How does an antibody grip a surface that mixes charged, polar and greasy side chains? The site on this target, a BolA family transcriptional regulator from Pseudomonadota, combines helices bearing arginine, histidine, tyrosine and leucine with nearby strand and loop residues. A binder must cover nonpolar patches without stranding polar groups. All structures and binding effects here come from computation rather than measurement.

Target sequence: MIKVSLQDRIVQGLRDIYTPLFLEVVNDSEQHRGHKGMEGRKMAVGKLETHFTITLVCDAFRNLTRIQRHRHFYDILSKILEKKTYSEIHALSLRLVSPEEFERNL

Starting antibody Fv: VH: EVKLVESGGGLVQPGGSLKLSCAASGITSNNNFMSWVRQTPEKRLEWVAYIFQNDDDKYYPDTVKGRFTISRDNAKNSLYLQMSSLRSEDTAMYYCARPRPDEFFSFYLYVWGAGTTVTVSS VL: DIQMTQSPSSLSASLGGKVTITCKASQDVGNYLAWYQHKPGKGPRLLIQYTDKLGPDIPSRFTGSGSGRDYSFSISNLEPEDIAIYYCLQFYGSDTFGGGTQLEIK

Predicted starting complex, target first:
Amino acid sequence: MIKVSLQDRIVQGLRDIYTPLFLEVVNDSEQHRGHKGMEGRKMAVGKLETHFTITLVCDAFRNLTRIQRHRHFYDILSKILEKKTYSEIHALSLRLVSPEEFERNL
Amino acid sequence: EVKLVESGGGLVQPGGSLKLSCAASGITSNNNFMSWVRQTPEKRLEWVAYIFQNDDDKYYPDTVKGRFTISRDNAKNSLYLQMSSLRSEDTAMYYCARPRPDEFFSFYLYVWGAGTTVTVSS
Amino acid sequence: DIQMTQSPSSLSASLGGKVTITCKASQDVGNYLAWYQHKPGKGPRLLIQYTDKLGPDIPSRFTGSGSGRDYSFSISNLEPEDIAIYYCLQFYGSDTFGGGTQLEIK
Repeated sequence: MIKVSLQDRIVQGLRDIYTPLFLEVVNDSEQHRGHKGMEGRKMAVGKLETHFTITLVCDAFRNLTRIQRHRHFYDILSKILEKKTYSEIHALSLRLVSPEEFERNL
Repeated sequence: EVKLVESGGGLVQPGGSLKLSCAASGITSNNNFMSWVRQTPEKRLEWVAYIFQNDDDKYYPDTVKGRFTISRDNAKNSLYLQMSSLRSEDTAMYYCARPRPDEFFSFYLYVWGAGTTVTVSS
Repeated sequence: DIQMTQSPSSLSASLGGKVTITCKASQDVGNYLAWYQHKPGKGPRLLIQYTDKLGPDIPSRFTGSGSGRDYSFSISNLEPEDIAIYYCLQFYGSDTFGGGTQLEIK
């Protein structure tokens, strides 16, 4: 009885690899799909849009530039997810910060 | 099949401005990472701008930072490079490039246009 | 910024032969290294990704190897269409290309 959503796989994989001080993964498309007009889109099998907003705070980012964090994050995420799940993600909004940056920007 | 076509190149005086465009066709991608890369007359390749998924994730080398702005219009499947305060060392062939449309997690610049030439000369 | 020193700047070889091009990085780039081919009138063509992995539809006579700061690229069984400029690219940090190698076939 294990039903692992895409969001759950992302959360667990990022926790295992980054050991983050803080991790938030929000499926933004779910918030918008609960409204009117989404029923007609059930017929578009395989065209489900999935949008995630991810905030990840970890020690590993202290010595990385923003470009390096972005590239390493996508590389790690590709290892967490199998090839067949790549098409399920349409957009990512990322906040990849060190603990010090997180404290100062709150 | 994704194709990229650059335009807007030309001859401009030092200190002038120019806006390059890159029209994309065949886009069905989950990955919206795009880049501008230039080849100098000396045949060096240089990265000049990245834009990631959202408009807040734009990156530039120090050589163009503050002078160049990358932007995109997803409704038109277009990428832009606004260049200002142009210098002779900005003379180059400018390419737009992106990953394969079917690989969301790829950062390898796989699809390239044929380029548009910018010449900065008095 | 990470500097890439590519050698040689030009080389000449016989049809059917083998050539090797090297790139040395100013720091460890963690195998985030690619090789490109560039011909006049076209955009660059991705040959090798992540040090030693063939790009899509690239013949196996193109090979890559290396680690840390030292990377190599080879072409075996040289063909006339291999006349081009070849570049390494590190993408561990902000992208930096090697200076290029012009290949001629004699």

H: and L: mark the antibody's heavy and light chains; unprefixed residues belong to the target. Numbering is sequential along each chain. The starting design, the initial lead, has no reliably predicted binding position.

## Variant 1

What does H:F107Q do in CDR-H3?

Result: It is computed to be strongly favorable, and the variant becomes the current lead. A binding position emerges, with H:Gln107 against Arg71 and Tyr74. A flexible, neutral amide may suit these partly polar neighbors better than a rigid ring.

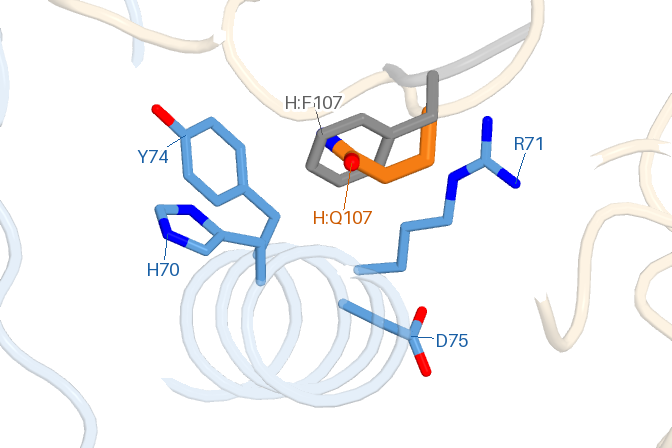
H:F107Q near Arg71 and Tyr74, with the old side chain gray, the new one orange and target residues blue. Dashes in these pictures mark polar contacts in a single prediction; a bond that most other predictions lack is treated as absent in the text.

## Variant 2

How do H:S29A, H:N31I, H:F104P and L:Y32I fare together?

Result: The set is predicted to be harmful. H:Phe104 lay against Tyr74 and the stretch from Ile89 to Leu92; proline meets only Tyr86. L:Ile32 cannot make the tyrosine's hydrogen bond to Asp75, and the faint contacts at H:29 and H:31 vanish. The binder shifts, and new contacts, including a salt bridge from H:Asp57 to Arg66, apparently fail to compensate.

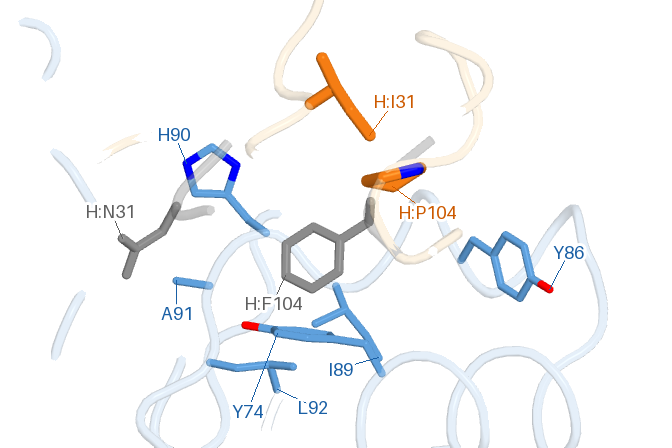
H:F104P and H:N31I, with Tyr74, Tyr86 and Ile89 to Leu92.

## Variant 3

What follows from L:G93D in CDR-L3?

Result: It is predicted to be harmless but no real gain, so it is not kept. Aspartate hydrogen-bonds to Thr65 and touches Gln68. The glycine's backbone hydrogen bond to Arg71 disappears, while L:Ser94 makes one instead.

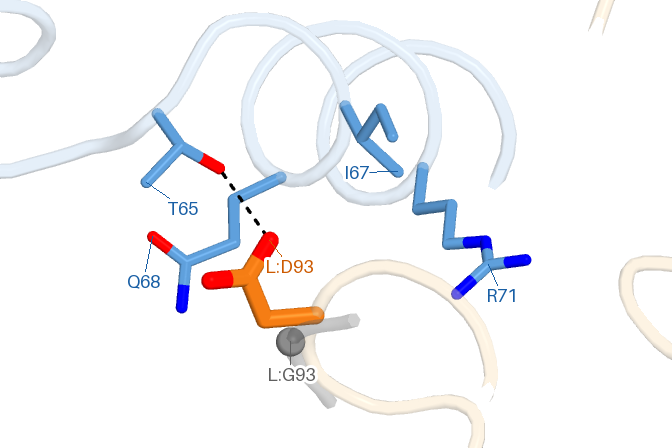
L:G93D beside Thr65, Gln68 and Arg71.

## Variant 4

Does H:N31Q in CDR-H1 change anything?

Result: The computed effect is neutral, and the current lead stays. Asparagine only grazed Tyr74, His90 and Ala91. The longer glutamine rests against Ala91, and its backbone hydrogen-bonds to that of His90. Closer contact alone does not ensure a gain.

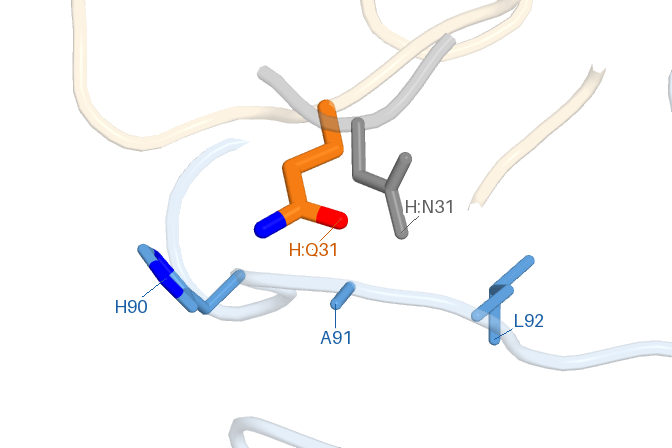
H:N31Q near His90, Ala91 and Leu92.

## Variant 5

What about H:Y59K in CDR-H2?

Result: This replacement is computed to be highly unfavorable. The tyrosine lay along Arg66 and Ile67; with lysine, no dependable binding position is found. Losing a broad ring and bringing positive charge near an arginine could both contribute.

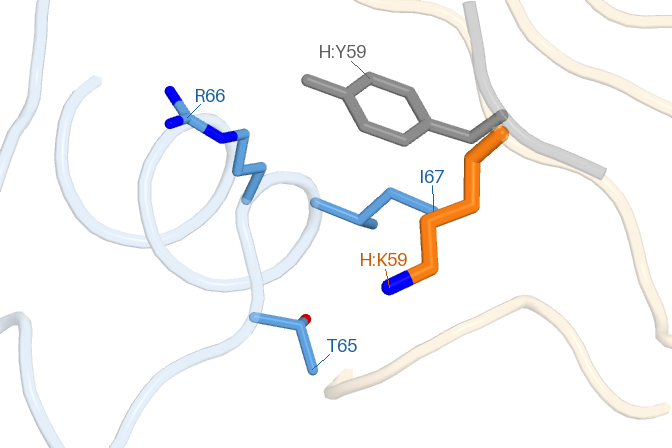
H:Y59K laid onto the earlier design's pose, near Arg66 and Ile67.

## Variant 6

What comes of combining H:N32M, H:F105M, H:Q107W and L:F91Y?

Result: The prediction is severely harmful, leaving the binder's placement uncertain. H:Phe105 had covered a largely nonpolar patch including Tyr74, Leu77, Leu81 and Tyr86, which methionine may fill less well. Tryptophan also returns a bulky ring to H:107. No single replacement can be blamed.

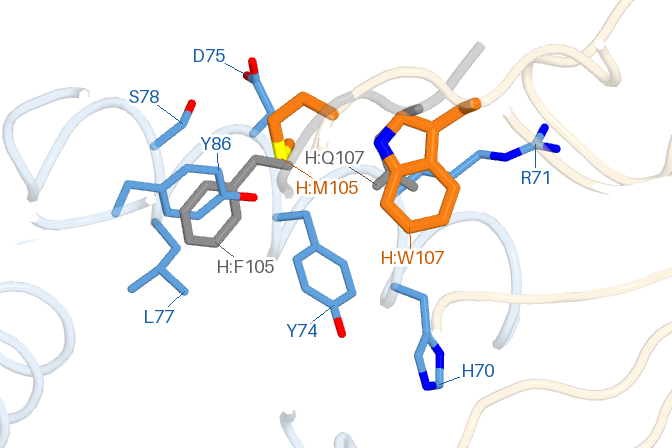
H:F105M and H:Q107W, with Arg71, Tyr74, Leu77 and Tyr86.

## Variant 7

How does the current lead respond to H:F52L, H:Q107F, L:Y92F and L:S94G?

Result: Together they are computed to be unfavorable. H:Leu52 still meets His70, but H:Phe107 keeps only Arg71, losing Tyr74. L:Phe92 merely brushes Gln68, where tyrosine sat against His72, and L:Gly93 loses its backbone bond to Arg71. The outcome fits a preference for glutamine at H:107 without isolating it.

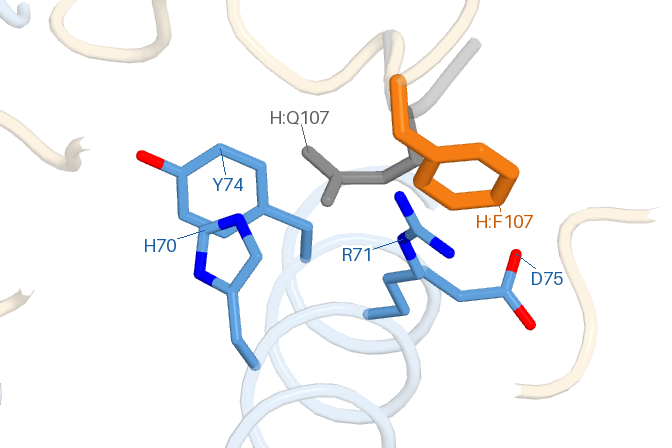
H:Q107F beside Arg71 and Tyr74.

## Variant 8

What happens with H:Q107D?

Result: It is predicted to be very harmful. Glutamine's contacts with Arg71 and Tyr74 give way to an uncertain placement. Although aspartate could in principle pair with arginine, it may be too short, or too costly to bury. Polarity alone is evidently insufficient.

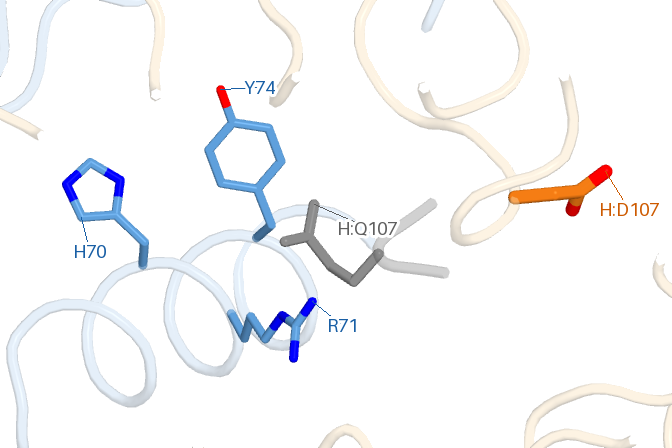
H:Q107D laid onto the earlier design's pose, near His70, Arg71 and Tyr74.

## Variant 9

What is the effect of H:F52H, H:F104I, L:F91M and L:Y92F?

Result: The combination is computed to be unfavorable. H:His52 trades His70 for a hydrogen bond to Tyr74, and L:Phe92 moves from His72 to Gln68. L:Met91 lacks the earlier backbone bond to Arg71. H:Ile104 reaches only Tyr86, suggesting that greasiness cannot substitute for the phenyl ring's shape.

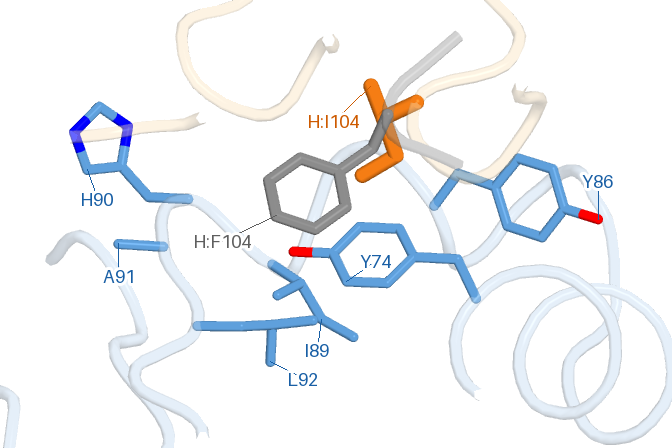
H:F104I, with Tyr74, Tyr86 and Ile89 to Leu92.

## Variant 10

Where do H:Y50K, H:F104L, L:Y32F and L:S94A take the design?

Result: They are predicted to be strongly harmful, and no credible binding position remains. H:Tyr50 had touched Ile67 and hydrogen-bonded to Arg71, which lysine might repel. The H:104 ring and the L:32 hydroxyl also go, so the cause is unresolved.

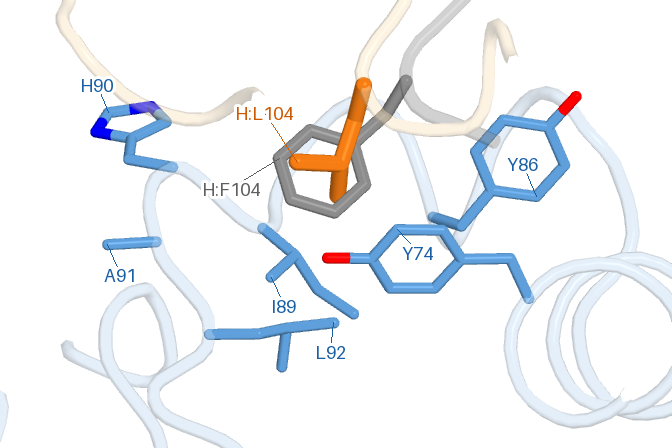
H:F104L, with Tyr74 and Ile89 to Leu92.

## Variant 11

How do H:N31Q, L:Y32F, L:Y92W and L:G93D behave as a group?

Result: They are predicted to be helpful, and all enter the current lead. Where tyrosine met only His72, L:Trp92 spreads across Leu64, Gln68, Arg71 and His72. L:Asp93 hydrogen-bonds to Thr65 and Gln68, and H:Gln31 bonds to His90 through their backbones. L:Phe32 gives up the hydrogen bond to Asp75 but lies against it and Arg71.

Since H:N31Q and L:G93D were each neutral alone, the larger tryptophan ring is a plausible contributor, though the replacements may work jointly.

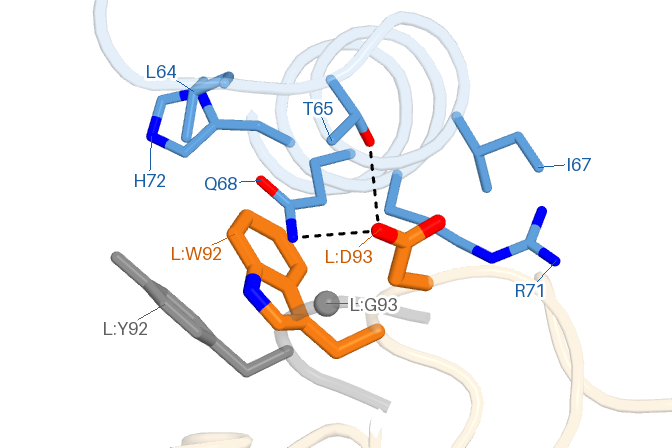
L:Y92W and L:G93D, with Leu64, Thr65, Gln68, Arg71 and His72.

## Variant 12

What does H:F104T do by itself?

Result: The computed effect is unfavorable. Threonine hydrogen-bonds to the backbone of Ile89 but forfeits the ring's broad contact with Tyr74 and Ile89 to Leu92. Neighboring H:Phe105 gains Leu92 while losing Ser78 and Leu81. The new bond apparently cannot repay the lost nonpolar coverage.

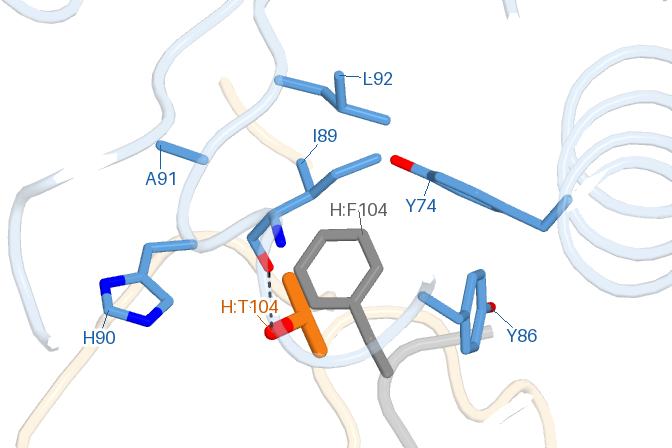
H:F104T, with Tyr74 and Ile89 to Leu92.

## Variant 13

What if H:F33W, H:F52G, H:Q53M and H:F104Y arrive together?

Result: This variant is computed to be highly unfavorable, with no trustworthy placement. Glycine removes the side chain that met Ile67 and His70. Methionine cannot reproduce H:Gln53's hydrogen bonds to Tyr74 and the Leu92 backbone. Added bulk at H:33 or the hydroxyl at H:104 might also interfere.

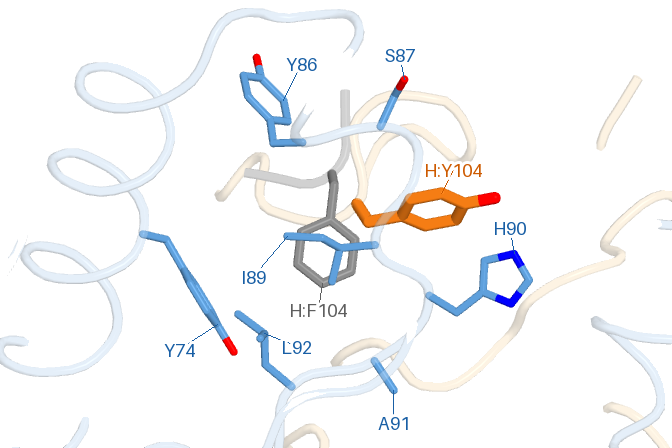
H:F104Y, with Tyr74, Tyr86 and Ile89 to Leu92.

## Variant 14

How does the pair H:F52M and H:P99D fare?

Result: It is predicted to be helpful, and both replacements join the current lead. Methionine retains phenylalanine's contacts with Ile67 and His70, while neither residue at H:99 steadily touches the target. H:Gln31 gains a hydrogen bond to the Leu92 backbone, and H:Tyr59 loses Arg66. These contacts do not clearly explain the gain; CDR-H3 may settle differently without proline.

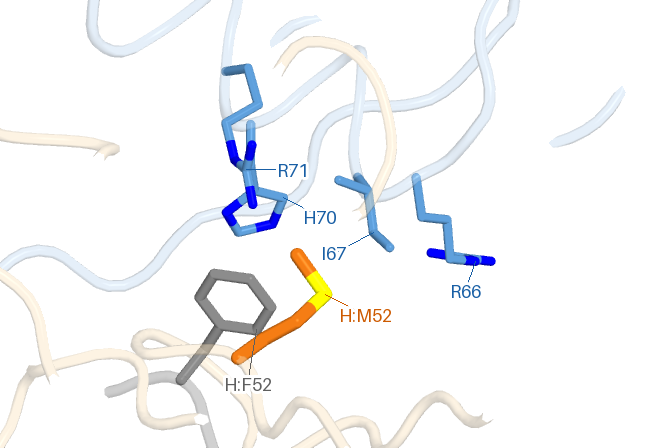
H:F52M beside Ile67 and His70.

## Variant 15

What do H:M34S and H:F104P bring?

Result: Their computed effect is unfavorable. Position H:34 makes no steady target contact either way. H:Pro104 moves to Tyr86 and Ser87, leaving the phenylalanine's patch, and H:Gln31 loses its bond to Leu92. New backbone hydrogen bonds to Tyr86 and Arg71 seem inadequate compensation.

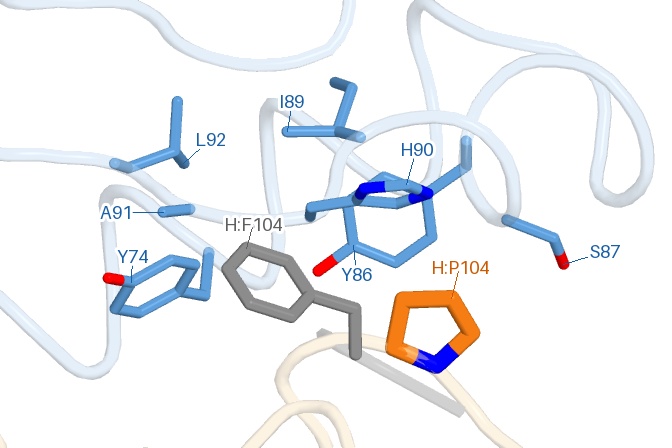
H:F104P, with Tyr86, Ser87 and Ile89 to Leu92.

## What does this target want from a binder?

Variant 14 is the best overall, carrying H:N31Q, H:F52M, H:P99D, H:F107Q, L:Y32F, L:Y92W and L:G93D. It is computed to be far more favorable than the start, with moderate confidence in its interface.

Final sequence: VH: EVKLVESGGGLVQPGGSLKLSCAASGITSNQNFMSWVRQTPEKRLEWVAYIMQNDDDKYYPDTVKGRFTISRDNAKNSLYLQMSSLRSEDTAMYYCARDRPDEFFSQYLYVWGAGTTVTVSS VL: DIQMTQSPSSLSASLGGKVTITCKASQDVGNFLAWYQHKPGKGPRLLIQYTDKLGPDIPSRFTGSGSGRDYSFSISNLEPEDIAIYYCLQFWDSDTFGGGTQLEIK

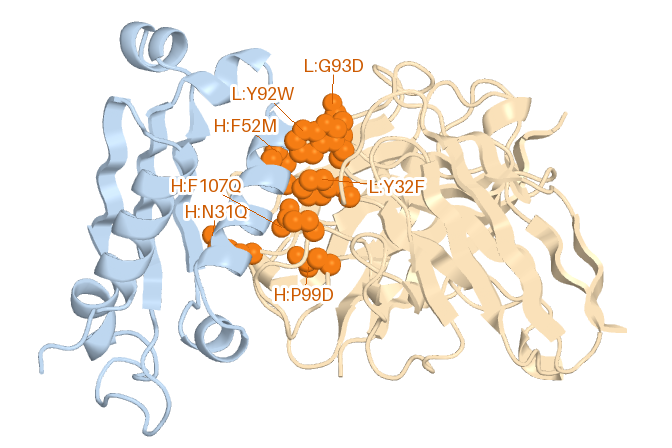
The final complex, with the target pale blue, the binder pale orange and side chains differing from the start as orange spheres.

The predictions favor an aromatic center in CDR-H3: H:Phe104 over Tyr74 and Ile89 to Leu92, and H:Phe105 toward Leu77, Leu81 and Tyr86. Beside them, neutral H:Gln107 suits Arg71 and Tyr74. In CDR-H2, they favor tyrosines at H:50 and H:59 against Ile67, with methionine at H:52 reaching His70.

Other support comes from a broad ring at L:92, phenylalanine at L:32, and hydrogen bonds from L:Asp93 to Thr65 and Gln68, H:Gln31 to the Leu92 backbone, and H:Asn54 to His70 and Tyr74. These were not shown to help individually.

The predictions argue against aspartate or aromatic rings at H:107, lysine near the target's arginines, and trading the H:104 ring for a smaller side chain, even one that adds a hydrogen bond.